An asparagine on the helical face of Msr8512, a protein from Mesorhizobium, offered a polar side chain beside a patch of phenylalanine, valine and leucine. This site was the target for a nanobody (VHH). No binding was measured: all structures and outcomes here were computed.

Target sequence, possibly a single domain: MTDSMLPILRQLHDADGDRARADILLRMPDAVVMTFHPVIDAACHRAGFEAGANFLAVRVSLSLAVRDGKGQPPAELAIVAEQFRIGMAEFSAGAS

Starting binder: EVQLVESGGGLVQAGGSLRLSCVASGITISSHIMAWYRQPPGNERDWVATIFRSTTQYADSVKGRFTVSRDNAKNTLYLQMNSLEPEDTATYYCWDNNYNIWGQGTLVTVSS

Backbone model:
């Protein structure tokens, strides 16, 4: 994995500080998140970035949730996930 | 059977405090995404607070006044509500994402 890692996963591994990690997490495409979330989770935990691991878990939960008859995610989870995104974006920008 | 049961609501004067409890049975909630919602009389249900692992989040209207917490040993979710205002009057519901279930709600009435 480490030698053939996608550039964005390498950037996460090499990131200097949690603000940089947050920025990288926000920029990850959904396909990368869903394919590599165990690797991304491990990187967050290794760095001690619990907020990043929690953001990832909520993002994965939203992606896995069964959509309703109009193709929409459960409204309650969507609200929660948006708040995690906002919090991560604020942290990344230094505006927490 | 999987159940969430809220309690702790009641009548309180503005400026007062209440602590709501949400006891889970038939499931273990320690690793779940859980949230408090409230429905003011005649209005839609509004998000109040979320807890997941060590992360807590709050609606702007309750930040600094409300605190969500979880006691894993008691399998219970709490909402500490301080500096209550008449606008906080609502039925408060706990919600568990992993089972997509709601409690029955507990009424909080804040008088001026």
């Amino acid at each position: 994995m480490t030698d053939s890692m996608l550039p964005i996963l390498r950037q996460l591994h090499d990131a200097d500080g949690d603000r940089a990690r947050a920025d990288i997490l926000l920029r990850m495409p959904d396909a990368v998140v869903m394919t590599f979330h165990p690797v991304i989770d491990a990187a967050c935990h290794r760095a001690g970035f619990e907020a990043g691991a929690n953001f990832l878990a909520v993002r994965v939960s939203l992606s896995l949730a069964v959509r309703d008859g109009k193709g929409q995610p459960p409204a309650e989870l969507a609200i929660v996930a948006e708040q995690f995104r906002i919090g991560m974006a604020e942290f990344s920008a230094g505006a927490s | 059977e999987v159940q969430l049961v809220e309690s702790g609501g009641g009548l309180v004067q503005a400026g007062g405090s209440l602590r709501l409890s949400c006891v889970a049975s038939g499931i273990t909630i320690s690793s779940h995404i859980m949230a408090w919602y409230r429905q003011p009389p005649g209005n839609e249900r509004d998000w109040v607070a979320t807890i997941f692992r060590s992360t807590t989040q709050y609606a702007d209207s309750v930040k600094g006044r409300f605190t969500v917490s979880r006691d894993n040993a008691k399998n219970t979710l709490y909402l500490q509500m301080n500096s209550l205002e008449p606008e906080d009057t609502a039925t408060y519901y706990c919600w568990d994402n992993n089972y997509n279930i709601w409690g029955q709600g507990t009424l909080v009435t804040v008088s001026s």

Numbering runs sequentially along each chain and follows no antibody scheme. In the starting model, the binder's CDR2 met that asparagine, N54, and nearby F84, while its CDR3 and framework met target E76 and L77. Each trial tested one mutation against the parent, the best design up to that point.

## Trial 1: N97->V

Binder N97, in CDR3, hydrogen-bonded to target S61 and rested against L77. When N97->V was introduced, predicted binding became far looser. The variant had no reliable docked position. Valine can pack against leucine, but it probably could not stand in for the polar amide.

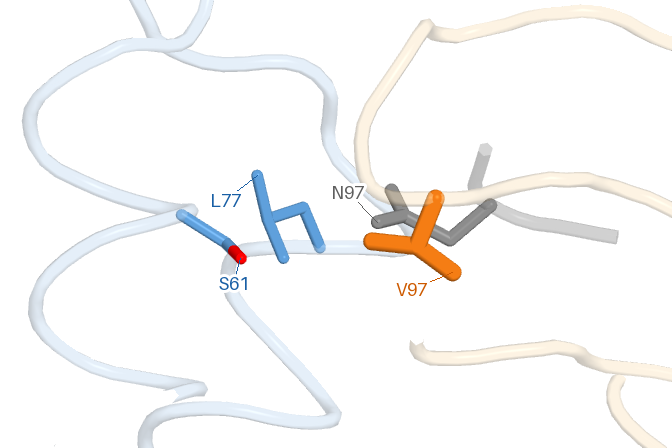
N97->V near target S61 and L77, with the old side chain gray, the new one orange and target residues blue. The close-ups each come from a single predicted structure, whose polar contacts are dashed; the text goes by what most predictions agree on, which may be fewer bonds.

## Trial 2: S31->N

Binder S31, in CDR1, had no stable contact with the target. For S31->N, the predicted call was no real difference. Asparagine made no lasting contact either, which suggests that this position lay outside the interface. The parent was kept.

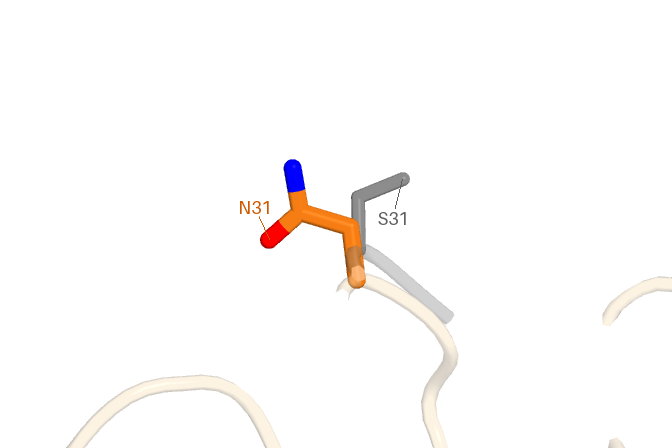
S31->N, with no target residue close enough to draw.

## Trial 3: N97->R

Binder N97 still bonded to target S61 and touched L77. With N97->R, the binder was predicted to hold the target far less firmly. No dependable complex emerged. Arginine can donate hydrogen bonds, but its length and charge may have been hard to accommodate beside L77.

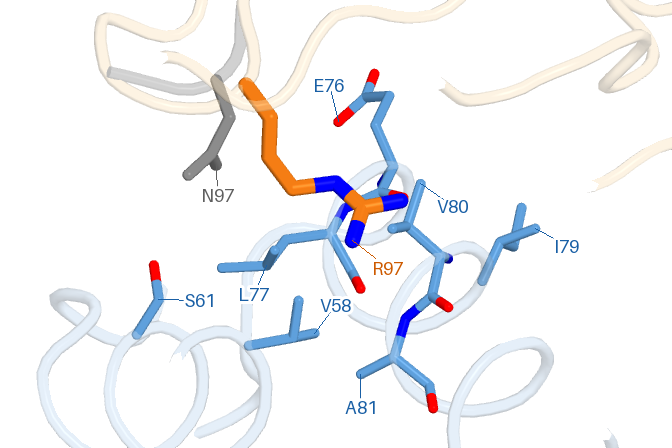
N97->R laid onto the parent's pose, near target S61, E76, L77 and V80.

## Trial 4: S54->G

Binder S54, in CDR2, hydrogen-bonded to target E50. Introducing S54->G left predicted binding steady. Glycine gave up that bond and only grazed target N54, so the bond to E50 seemed dispensable. The mutation was not carried forward.

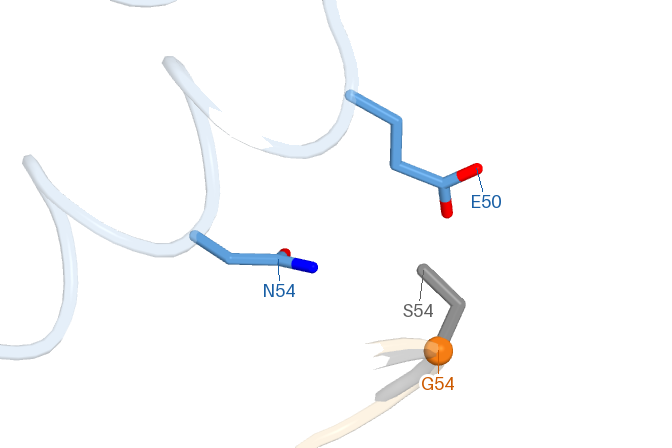
S54->G beside target E50 and N54.

## Trial 5: I33->A

Binder I33, in CDR1, packed against target V58. For I33->A, the computed call was far worse. The model could not place the binder with confidence. Trimming isoleucine to a methyl group probably left a gap in the hydrophobic contact.

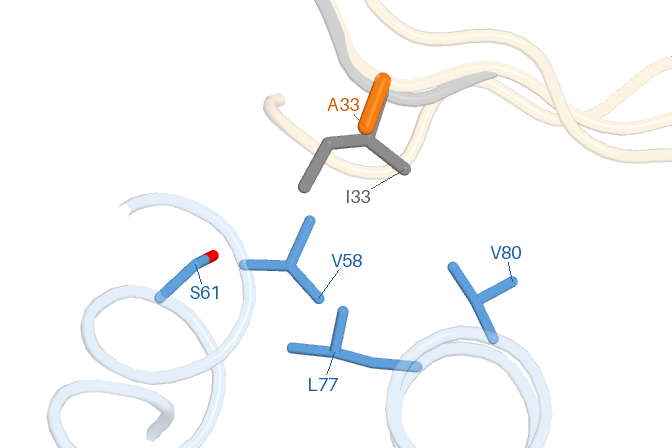
I33->A laid onto the parent's pose, near target V58, S61, L77 and V80.

## Trial 6: R53->Y

Binder R53, in CDR2, lay against target N54 and hydrogen-bonded to it. With R53->Y, the binder's predicted hold was much weaker. Its placement became uncertain, leaving no contacts to explain the loss. A rigid ring may have fitted less well than a flexible chain, or the positive charge may have mattered near target E50.

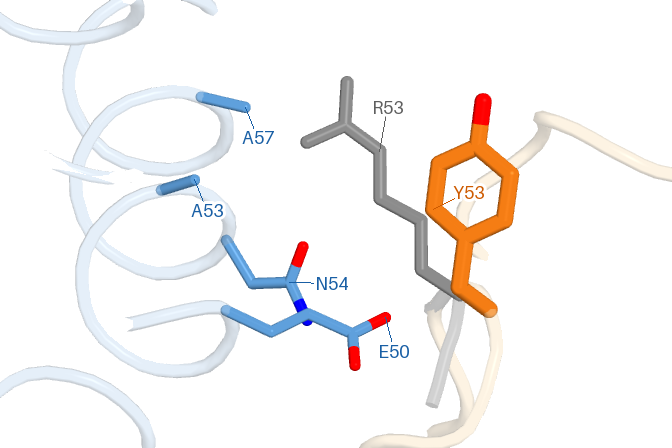
R53->Y laid onto the parent's pose, near target E50, A53, N54 and A57.

## Trial 7: T55->S

Binder T55, in CDR2, hydrogen-bonded to target N54 and touched F84. When T55->S was introduced, predicted binding tightened, and the variant became the parent.

Serine kept both contacts and also packed against target N54. Binder S54 gained a hydrogen bond to that asparagine, while binder Q57 lost its bond to the backbone of target Q83. Removing a methyl group while keeping the hydroxyl may have let the loop settle closer to the asparagine.

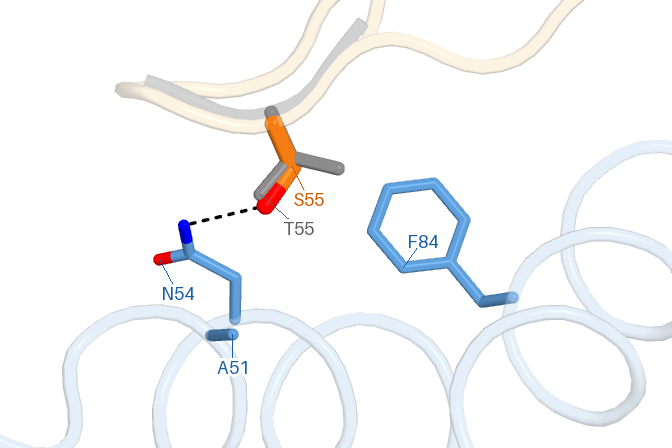
T55->S among target A51, N54 and F84.

## Trial 8: S54->T

Binder S54 now hydrogen-bonded to target E50 and N54 and packed against E50. For S54->T, the predicted call was about the same. Threonine reproduced these contacts, and its extra methyl group apparently added nothing. Serine stayed.

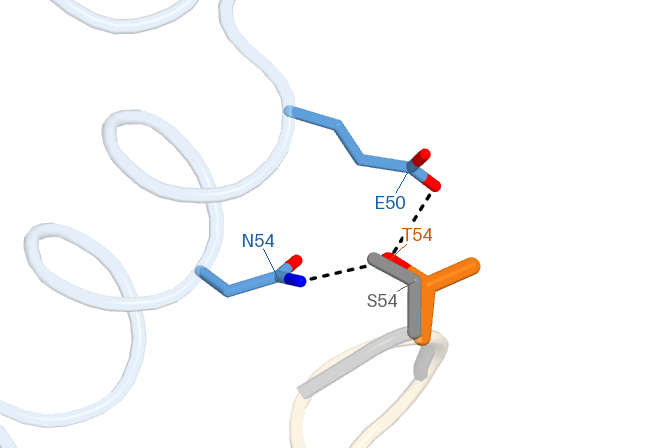
S54->T beside target E50 and N54.

## Trial 9: N97->M

In this parent, binder N97 touched target L77 but showed no steady bond to S61. With N97->M, the binder was predicted to grip the target far less firmly. No convincing docked arrangement was found. A flexible hydrophobic chain might be expected to suit L77, so asparagine probably supplied something beyond packing.

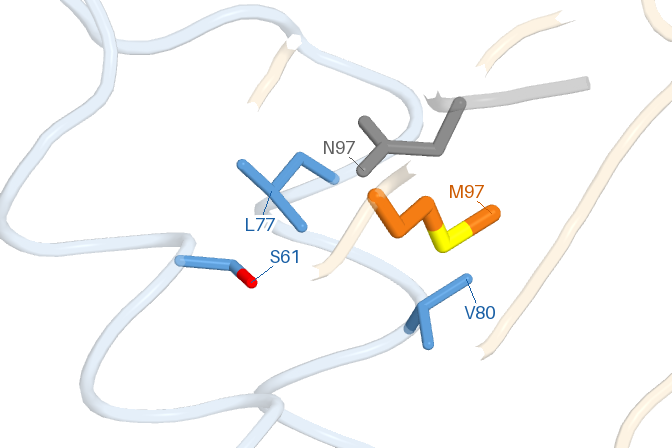
N97->M near target S61, L77 and V80.

## Trial 10: I33->W

Binder I33 still sat against target V58. Introducing I33->W made predicted binding far looser, and the complex could not be modelled reliably. Tryptophan was probably too bulky. Together with the alanine result, this suggested a space suited to a medium-sized side chain.

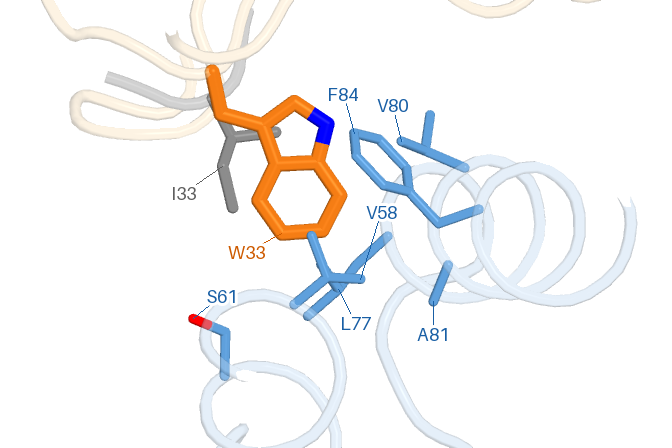
I33->W near target V58, L77, V80 and F84.

## Trial 11: N97->T

Binder N97 leaned on target L77. For N97->T, the computed call was far worse, with no trustworthy binding position. Threonine is small and polar, so those properties alone seemed insufficient. Its branched shape and shorter reach may have made it a poor substitute for the amide.

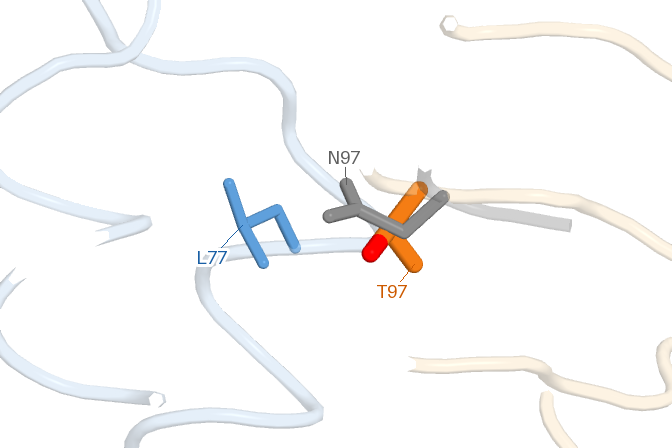
N97->T beside target L77.

## Trial 12: S55->R

Binder S55 hydrogen-bonded to target N54 and packed against both it and F84. With S55->R, the binder's modelled hold was far weaker. Arginine retained only the F84 contact. Binder S54 also lost its bond to target N54, and the return of the bond from binder Q57 to the target Q83 backbone did not compensate. The long side chain probably displaced the loop from the asparagine.

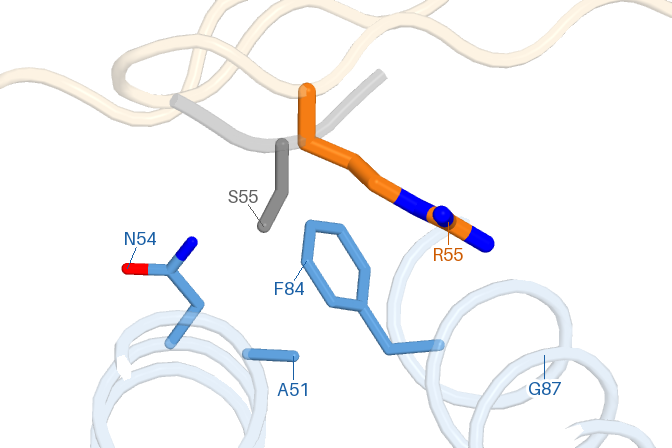
S55->R among target A51, N54, F84 and G87.

## Trial 13: T50->A

Binder T50, in CDR2, packed against target V80. When T50->A was introduced, predicted binding became tighter, and this variant took over as the parent.

Alanine still touched V80, and may have suited its nonpolar surface by being smaller and having no hydroxyl to bury. Binder R53 lost its hydrogen bond to target N54, so that bond seemed inessential, and its loss alone was unlikely to explain the R53->Y result.

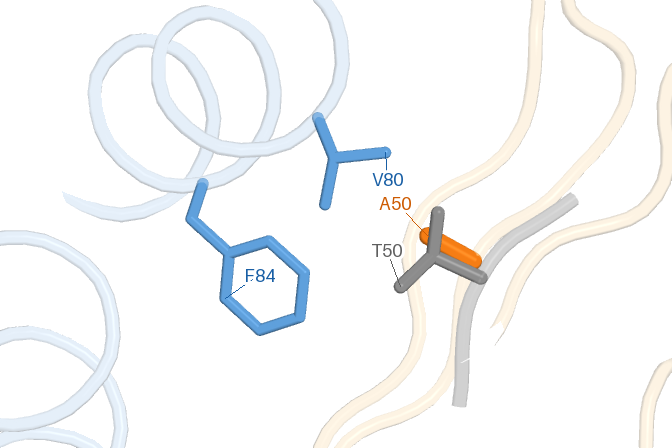
T50->A beside target V80 and F84.

## Trial 14: S55->H

Binder S55 still bonded to target N54 and touched it and F84. For S55->H, the predicted call was far worse. Histidine packed against target A51, N54 and F84, but neither it nor binder S54 hydrogen-bonded to the asparagine, although binder R53 did so again. As with arginine, extra bulk appeared to disrupt the bonds made by the small hydroxyl side chains.

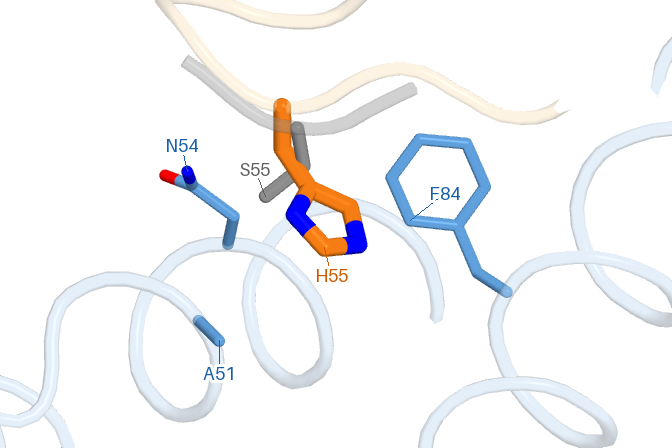
S55->H among target A51, N54 and F84.

## Trial 15: A35->P

Binder A35, in CDR1, only brushed target V80. With A35->P, the binder was predicted to hold the target less firmly. Proline packed more fully against V80, so the contacts did not explain the decline. It lacks a backbone NH and may have strained the binder's strand here.

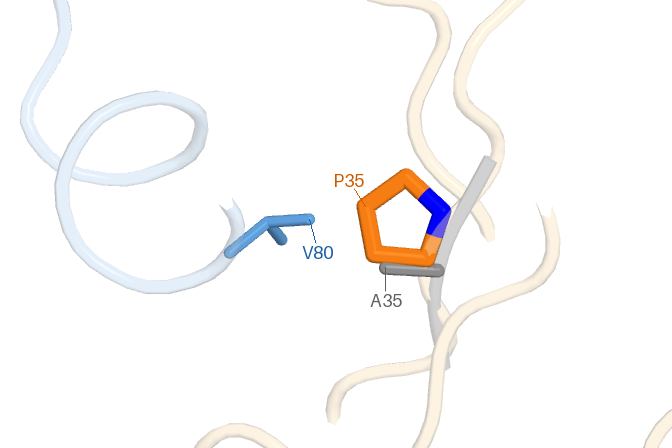
A35->P beside target V80.

## Trial 16: N97->L

Binder N97 remained against target L77. Introducing N97->L gave much looser predicted binding. Leucine kept the L77 contact, but binder F52 lost its packing against target V58. Since leucine is close to asparagine in size, the amide itself probably mattered, perhaps in shaping CDR3 and seating the binder.

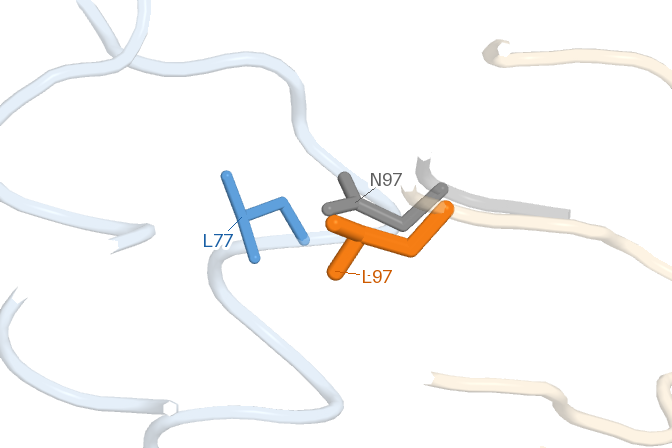
N97->L beside target L77.

## Trial 17: S54->D

Binder S54 hydrogen-bonded to target E50 and N54. For S54->D, the computed call was essentially no difference. Aspartate kept the bond to the asparagine and lost the one to E50, as expected for two acidic groups, while binder R53 regained its bond to target N54. The position again looked tolerant, and the parent stood.

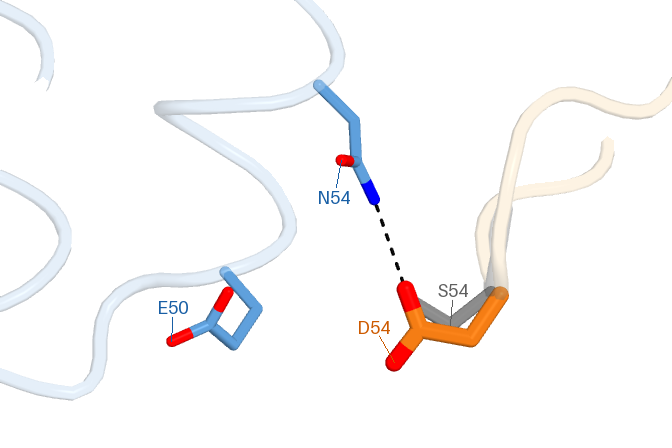
S54->D beside target E50 and N54.

## Trial 18: S55->T

Binder S55 bonded to target N54 and lay against it and F84. With S55->T, the binder was predicted to hold the target about as firmly. Threonine made the same contacts, and serine was retained. The earlier advantage of serine did not reappear with alanine at binder position 50, so it may have depended on the surrounding residues.

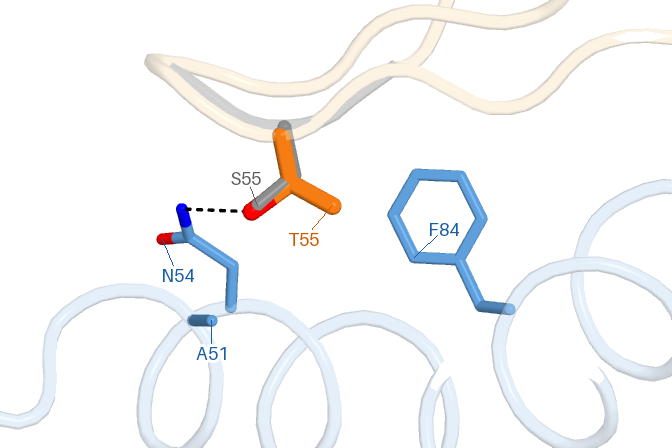
S55->T among target A51, N54 and F84.

## Final design

The best design carried T55->S and T50->A. It was predicted to bind far better than the starting binder, and its interface was modelled with confidence.

Final binder: EVQLVESGGGLVQAGGSLRLSCVASGITISSHIMAWYRQPPGNERDWVAAIFRSSTQYADSVKGRFTVSRDNAKNTLYLQMNSLEPEDTATYYCWDNNYNIWGQGTLVTVSS

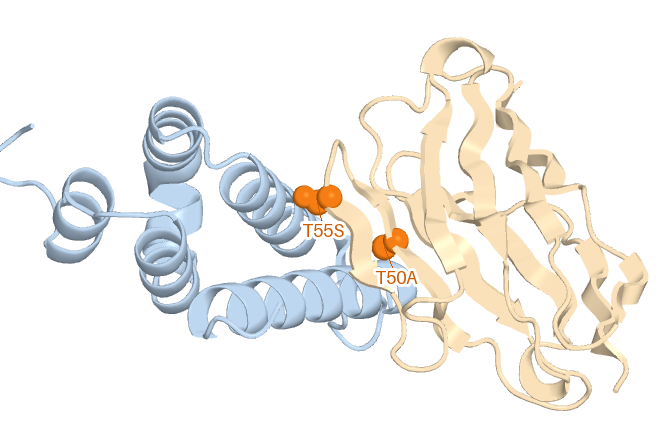
The final complex, with the target pale blue, the binder pale orange and side chains that differ from the start as orange spheres.

## What the target wants

The predictions favored small side chains at two CDR2 positions: alanine at binder position 50 against target V80, and serine or threonine at 55, bonding to target N54 beside F84. They also favored keeping binder I33 against target V58, R53 against target N54, and N97 against target L77. Binder positions 31 and 54 tolerated the substitutions tried.

Several untested binder residues completed the modelled interface. F52 packed against target N54, A57, V58 and F84, W47 against I79 and Q83, and Q57 against Q83 and F84. Binder Y37, W95 and W102 gathered around target E76, with Y37 bonding to its backbone and W95 also touching L77.

The predictions argued against bulky residues at binder position 55, a much smaller or larger residue at 33, tyrosine at 53, proline at 35 and every replacement tried at 97.